The starting design was a 94-residue minibinder modelled against a DUF3219 domain-containing protein from Bacillales. Its third strand paired with a target strand, and its first helix lay across the adjoining sheet.

Target sequence: MAEELILDGHTIKLDDYEESLMDGLRKLSVRFQVTSEEYHDIAVLLYKETFQVSVPERNLLFEGKIVQYFTSLTNLYQEGQTGDYYLTLLEIAGEGSQK

Starting sequence: GLEEIVEKAISLLEELKEEPENYKVEAIKEEREYGTDYRIIVDGINVFVVYRDYGDDPDPPFDFDPDEEFEDQEEKLDYLIEKLKDLLEKIQNQ

Predicted structure:
């Protein structure tokens, strides 16, 4: 199981990782937790919608987009808010994304 | 996985019903260039978010009427909890 996902240079430590193909394109489904210190950076990152996706342990590098993600907070009223994320990424087919 | 995320959202909103007047609850559905955001916001904080890309055409896991009117925060909470329970039921019947 891969333990790290890199999106546009931002490293995310994974709790779960699944890899598959959809019509020949790479599809990743991952689960991770985000601490209060990471929350703003992750929220801004996920708002970008597309990324250079890297999974070094799998020798994967591709341009990908968000298919969907779900998140909920574990702790609304404490400074150390933690969010659970379930994120699905799909490779963008295209000549530009390969270069 | 996804079931746990939805269950946490339901539990959070049900907790707010103990003192609903202490919280500002918002539900926003936002169309973006390539997909739709669905957000439940409490006191300016996103407590449950779903983003879906248009191109993958899955059944929406969560939807609500952004123009629905409520008499108070408790009625809004009941509405959102019902929508989340509908989602949870679909997940559990997979």
């Amino acid at each position: 199981m891969a333990e790290e996902l890199i999106l546009d240079g931002h490293t995310i430590k994974l709790d779960d990782y699944e890899e598959s193909l959809m019509d020949g394109l790479r599809k990743l489904s991952v689960r991770f937790q985000v601490t209060s210190e990471e929350y703003h950076d992750i929220a801004v990152l996920l708002y970008k919608e597309t990324f250079q996706v890297s999974v070094p342990e799998r020798n994967l590098l591709f341009e990908g987009k968000i298919v969907q993600y779900f998140t909920s907070l574990t702790n609304l009223y404490q400074e150390g808010q933690t969010g659970d994320y379930y994120l699905t990424l799909l490779e963008i087919a295209g000549e530009g994304s390969q270069k | 996985g996804l079931e746990e995320i939805v269950e946490k959202a339901i539990s959070l909103l049900e907790e707010l019903k103990e003192e609903p007047e202490n919280y500002k609850v918002e539900a926003i559905k936002e169309e973006r260039e390539y997909g739709t955001d669905y957000r439940i916001i409490v006191d300016g904080i996103n407590v449950f978010v779903v983003y879906r890309d248009y191109g993958d055409d899955p059944d929406p896991p969560f939807d609500f009427d952004p123009d629905e009117e409520f008499e108070d925060q408790e009625e809004k909470l009941d509405y959102l909890i019902e929508k989340l329970k509908d989602l949870l039921e679909k997940i559990q019947n997979q």

All structures and binding effects described here were computed, and none was measured. Binder Val47, Val49, Tyr51 and Asp53 formed backbone hydrogen bonds with target Leu73, Thr71, Tyr69 and Val67, respectively, while nonpolar side chains covered target Phe70 and Leu76. Each variant carried replacements in the binder and was compared with the reference, the best design up to that point.

In G1M/Y51H/R52V, the original Tyr51 had rested against target Ile66 and Tyr69, whereas Gly1 and Arg52 only grazed the target. The variant came out behind in the prediction. It could not be placed reliably, possibly because histidine covered the nonpolar patch less well.

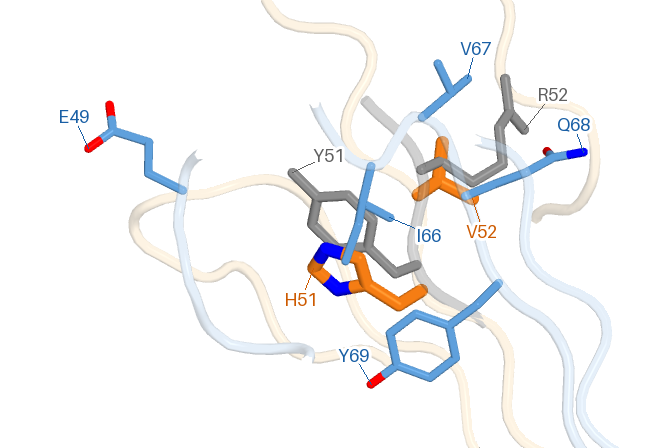
Y51H and R52V near target Ile66, Val67, Gln68 and Tyr69, with old side chains gray, new ones orange and target residues blue. Each close-up shows one of several predicted models, with close polar atoms joined by dashes; the discussion ignores those that don't recur across predictions.

K8S/A9M/F48L removed a helix lysine that paired with target Asp84 but lay near the like-charged Arg31, along with two residues skimming target Ser72. The prediction was essentially unchanged. Ser8 met target Thr74 and Met9 met target Ser72, perhaps offsetting contacts lost by binder Ile5.

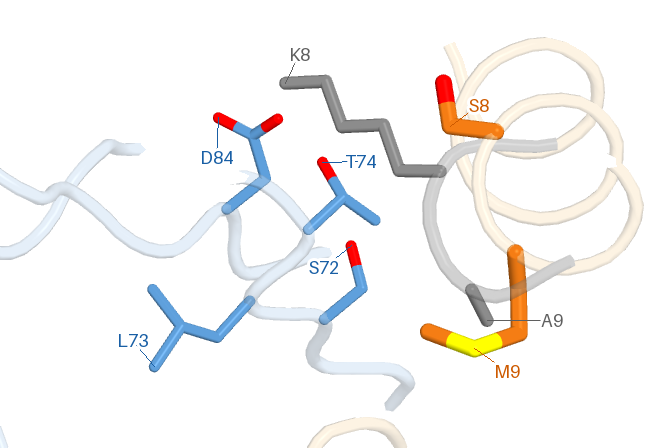
K8S and A9M beside target Ser72, Thr74 and Asp84.

Y23S/R32N/V50A shortened side chains touching target Tyr77, Tyr47 and Phe70, respectively; Arg32 also formed a salt bridge to target Glu49. This variant finished about level with the reference. Ala50 still reached target Phe70, while both loop positions largely let go, suggesting that their contacts were dispensable here.

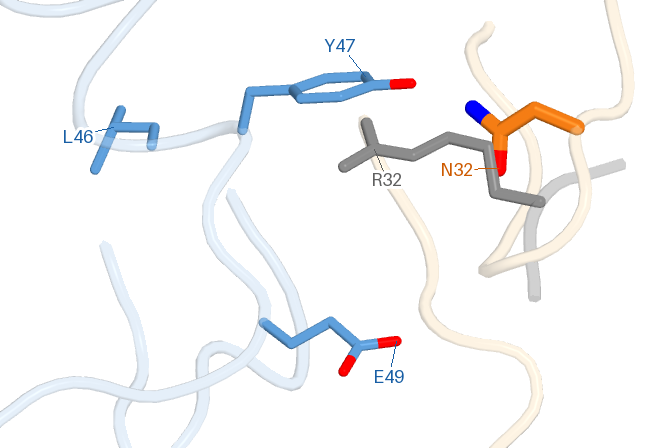
R32N near target Leu46, Tyr47 and Glu49.

R32A/Y51N removed the same salt bridge and the ring over target Ile66 and Tyr69. The pair was computed to be unfavorable, with no dependable binding arrangement. Since losing Arg32 had been tolerated, Y51N was the likelier cause.

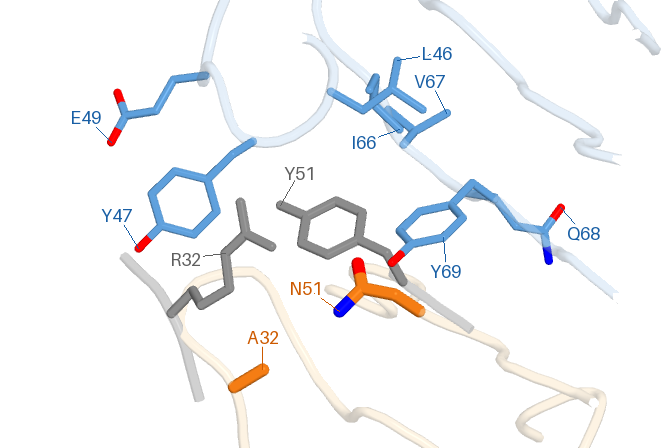
Y51N and R32A with target Tyr47, Glu49, Ile66 and Tyr69.

V49M/D53F enlarged two strand residues, the valine lying against target Tyr69 and Thr71 and the aspartate against target Val67. The computed effect was neutral. Phe53 spread onto target Glu49, Ile66 and Tyr69, but binder Arg32 and Tyr51 lost contacts, which may have cancelled the gain.

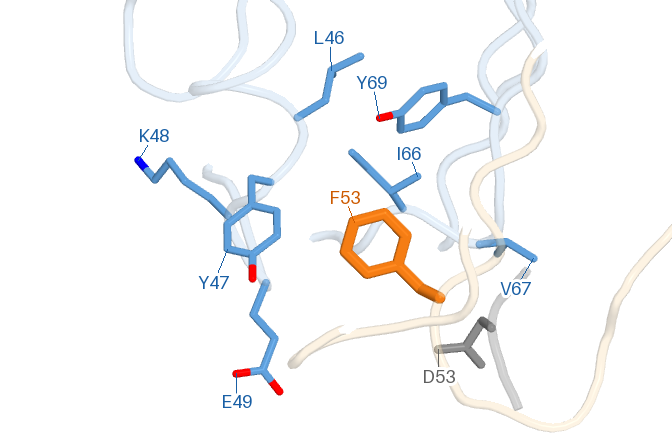
D53F among target Glu49, Ile66, Val67 and Tyr69.

F48H/D53W again replaced the aspartate beside target Val67, together with a phenylalanine that brushed target Phe70 through Ser72. Little changed in the prediction. His48 bonded to the backbone of target Thr71 and Trp53 covered target Lys65 through Val67, so added aromatic bulk at position 53 apparently offered little.

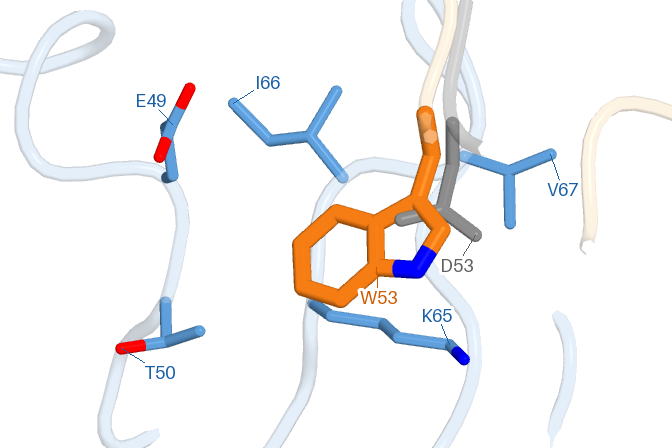
D53W beside target Lys65, Ile66 and Val67.

L12Y/Y51D altered the helix leucine touching target Leu76 and the tyrosine over target Ile66 and Tyr69. It came out behind, and the prediction gave no credible complex. A carboxylate probably suited that nonpolar patch poorly, although Tyr12 could have contributed.

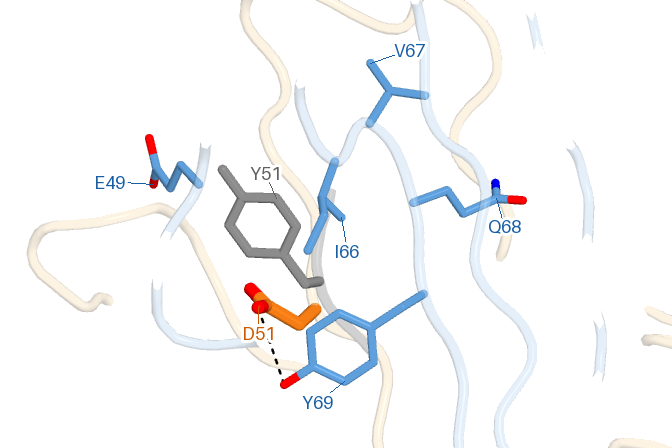
Y51D near target Glu49, Ile66 and Tyr69.

K8E/V49E put glutamates in place of the lysine near target Arg31 and Asp84 and the valine against target Tyr69 and Thr71. This variant came out far ahead in the prediction and became the reference. Binder Glu8 hydrogen-bonded to target Ser72, and binder Glu49 to target Tyr69 while keeping its backbone pairing. Binder Arg32 and Asp37 also bonded to that tyrosine. This polar network and relief of repulsion near target Arg31 plausibly explained the gain, but neither replacement was tested alone.

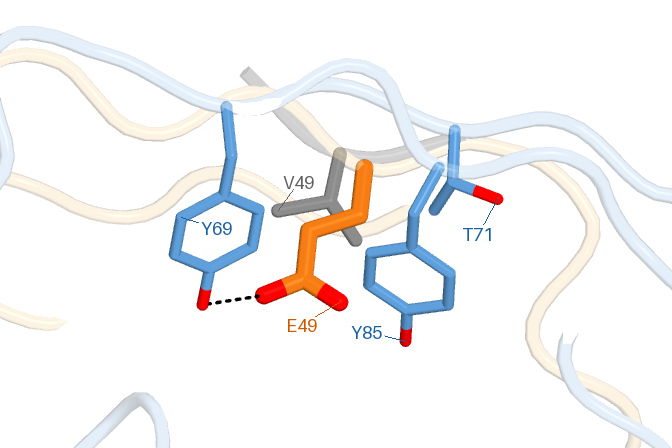
V49E with target Tyr69, Thr71 and Tyr85.

E8S/R32P/F48L changed the residues now bonded to target Ser72 and Tyr69, plus the lightly engaged Phe48. The combination was computed to be strongly unfavorable, and no trustworthy placement emerged. Ser8 and Leu48 had been tolerated earlier, which pointed to proline distorting the loop, though losing Glu8 may also have mattered.

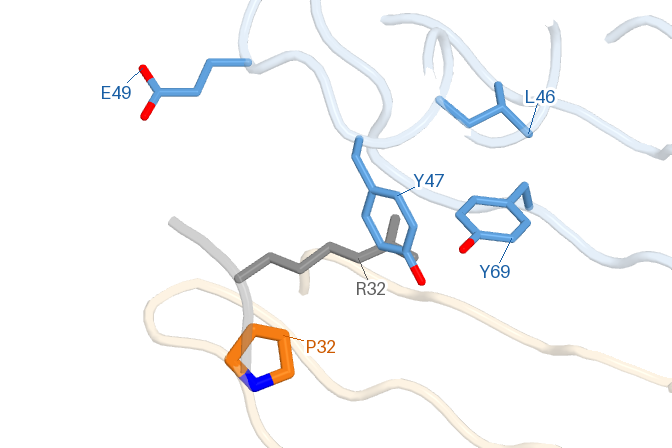
R32P near target Tyr47, Glu49 and Tyr69.

L2S/I5V/F48N trimmed Leu2 and Ile5, which both covered target Phe70, and made the marginal contact at Phe48 polar. The variant fell far behind in the prediction. Its position on the target was uncertain, consistent with weakened nonpolar anchoring of the helix.

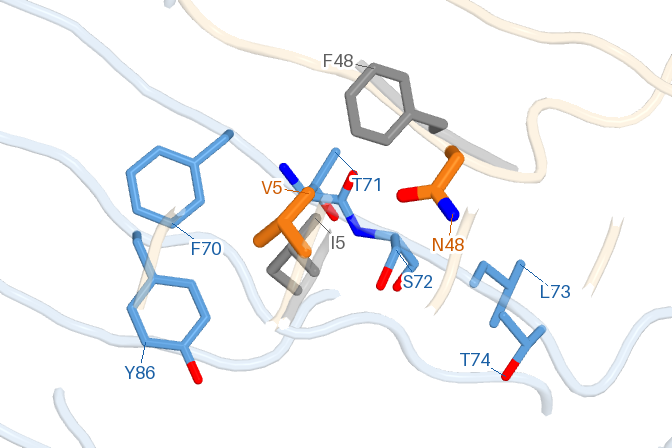
I5V and F48N, laid onto the reference pose, near target Phe70, Ser72 and Tyr86.

V47S/F48N combined that asparagine with replacement of Val47, which paired with target Leu73 and touched target Leu76. The computed result was strongly unfavorable. The binder shifted, Asn48 took over the backbone pairing, and binder Leu12 left target Leu76. Nonpolar side chains here probably helped hold the strand in register.

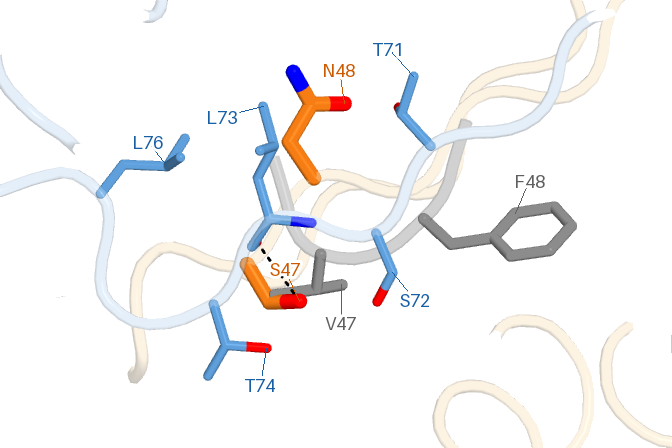
V47S and F48N along target Ser72, Leu73 and Leu76.

L16V/D53S/D56E changed Asp53, then contacting target Lys65 and Val67, and two residues without lasting target contacts. The set was computed to be favorable and was carried forward as the reference. Ser53 hydrogen-bonded to target Glu49 and the backbone of target Ile66. The longer Glu56 took over the salt bridge to target Lys65 and leaned on target Val67, while Val16 merely grazed target Leu76. Shifting that charge pairing to the loop may have let a small hydroxyl serve the strand better.

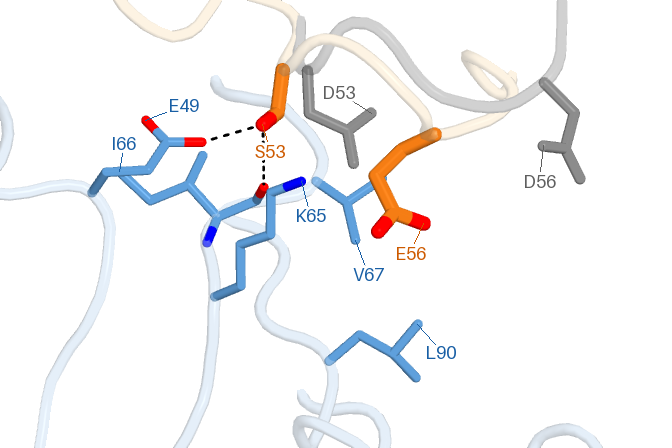
D53S and D56E with target Glu49, Lys65, Ile66 and Val67.

I5V/E49D/Y51F pared back Ile5, which reached target Asp84 through Tyr86, and the side chains bonded to target Tyr69 and target Glu49. It came out behind in the prediction. Asp49 bonded to target Tyr39 instead, Phe51 lacked the hydroxyl for target Glu49, and Val5 lost target Asp84 and Tyr85. Even conservative trimming seemed to cost useful reach.

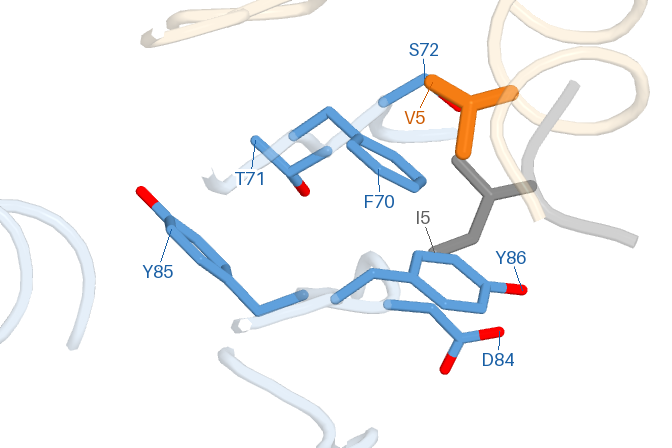
I5V against target Phe70, Asp84, Tyr85 and Tyr86.

E49R/D59S/L87F replaced residues contacting target Tyr69, Gln68 and Phe70, respectively. These replacements were computed to be unfavorable. In a shifted complex, Arg49 bonded to target Tyr39, Ser59 held target Gln68, and Phe87 lost steady contact. Either the charge reversal or the bulkier ring in the second helix could have displaced the binder.

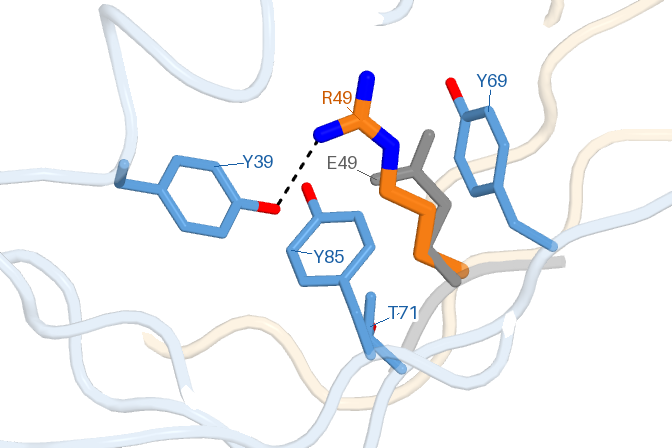
E49R near target Tyr39, Tyr69 and Thr71.

G1S/E49Q/E56D altered the glycine bonded to target Asp16 and the glutamates engaging target Tyr69 and Lys65. The prediction placed it behind the reference. Gln49 kept its hydrogen bonds, and Asp56 kept the salt bridge but left target Val67. Hydrogen bonds lost at binder positions 1 and 53 may have added to the cost.

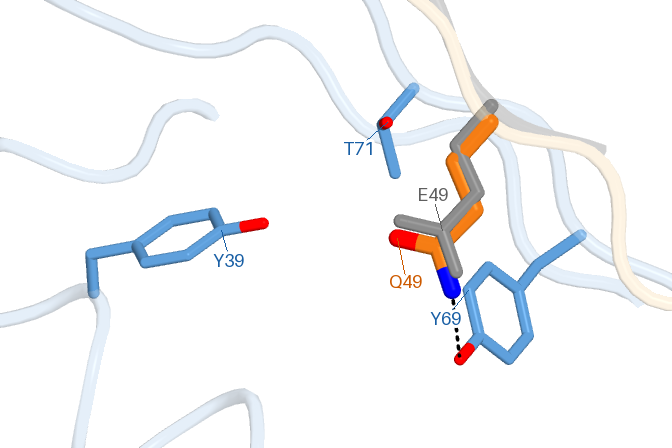
E49Q beside target Tyr39, Tyr69 and Thr71.

I5F/A9V/E56R enlarged two helix residues near target Ser72 and reversed the charge facing target Lys65. The variant was computed to be unfavorable. Arg56 lost the salt bridge, as expected for like charges, and Val9 made no stable contact. Phe5 stayed on target Tyr86 but may have nudged the helix, since binder Glu8 and Leu12 lost contacts.

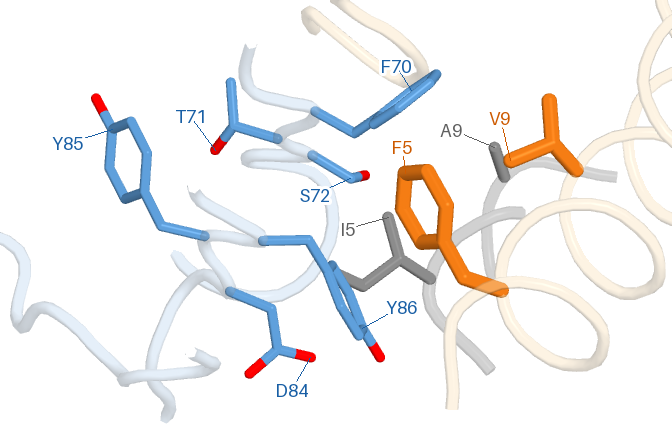
I5F and A9V near target Thr71, Ser72 and Tyr86.

The best design overall was K8E/L16V/V49E/D53S/D56E, which came out far ahead of the start in the prediction and had a confidently modelled interface.

Final sequence: GLEEIVEEAISLLEEVKEEPENYKVEAIKEEREYGTDYRIIVDGINVFEVYRSYGEDPDPPFDFDPDEEFEDQEEKLDYLIEKLKDLLEKIQNQ

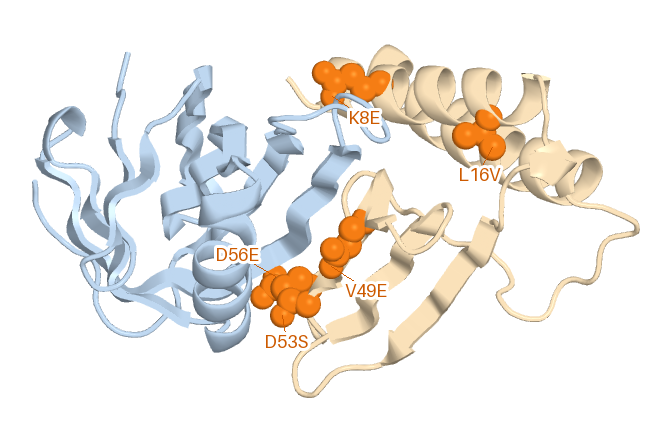
The final complex, with the target pale blue, the binder pale orange and side chains differing from the start as orange spheres.

The predictions favored a binder strand paired with the target through positions 47, 49, 51 and 53. They favored nonpolar support around it: binder Leu2, Val50 and Leu87 on target Phe70, binder Ile5 on target Tyr86, binder Val47 on target Leu73, and binder Leu12 and Ile45 on target Leu76. The preferred polar pattern combined glutamates at binder positions 8, 49 and 56, facing target Arg31, Tyr69 and Lys65, with binder Tyr51 and Ser53 offering hydroxyls to target Glu49. Because replacements came in groups, individual preferences remained inferences. On that basis, the changes to avoid were smaller polar residues at 51, polar residues at 47 and 48 together, trimming at 2 and 5, proline at 32, and positive charge at 49 or 56.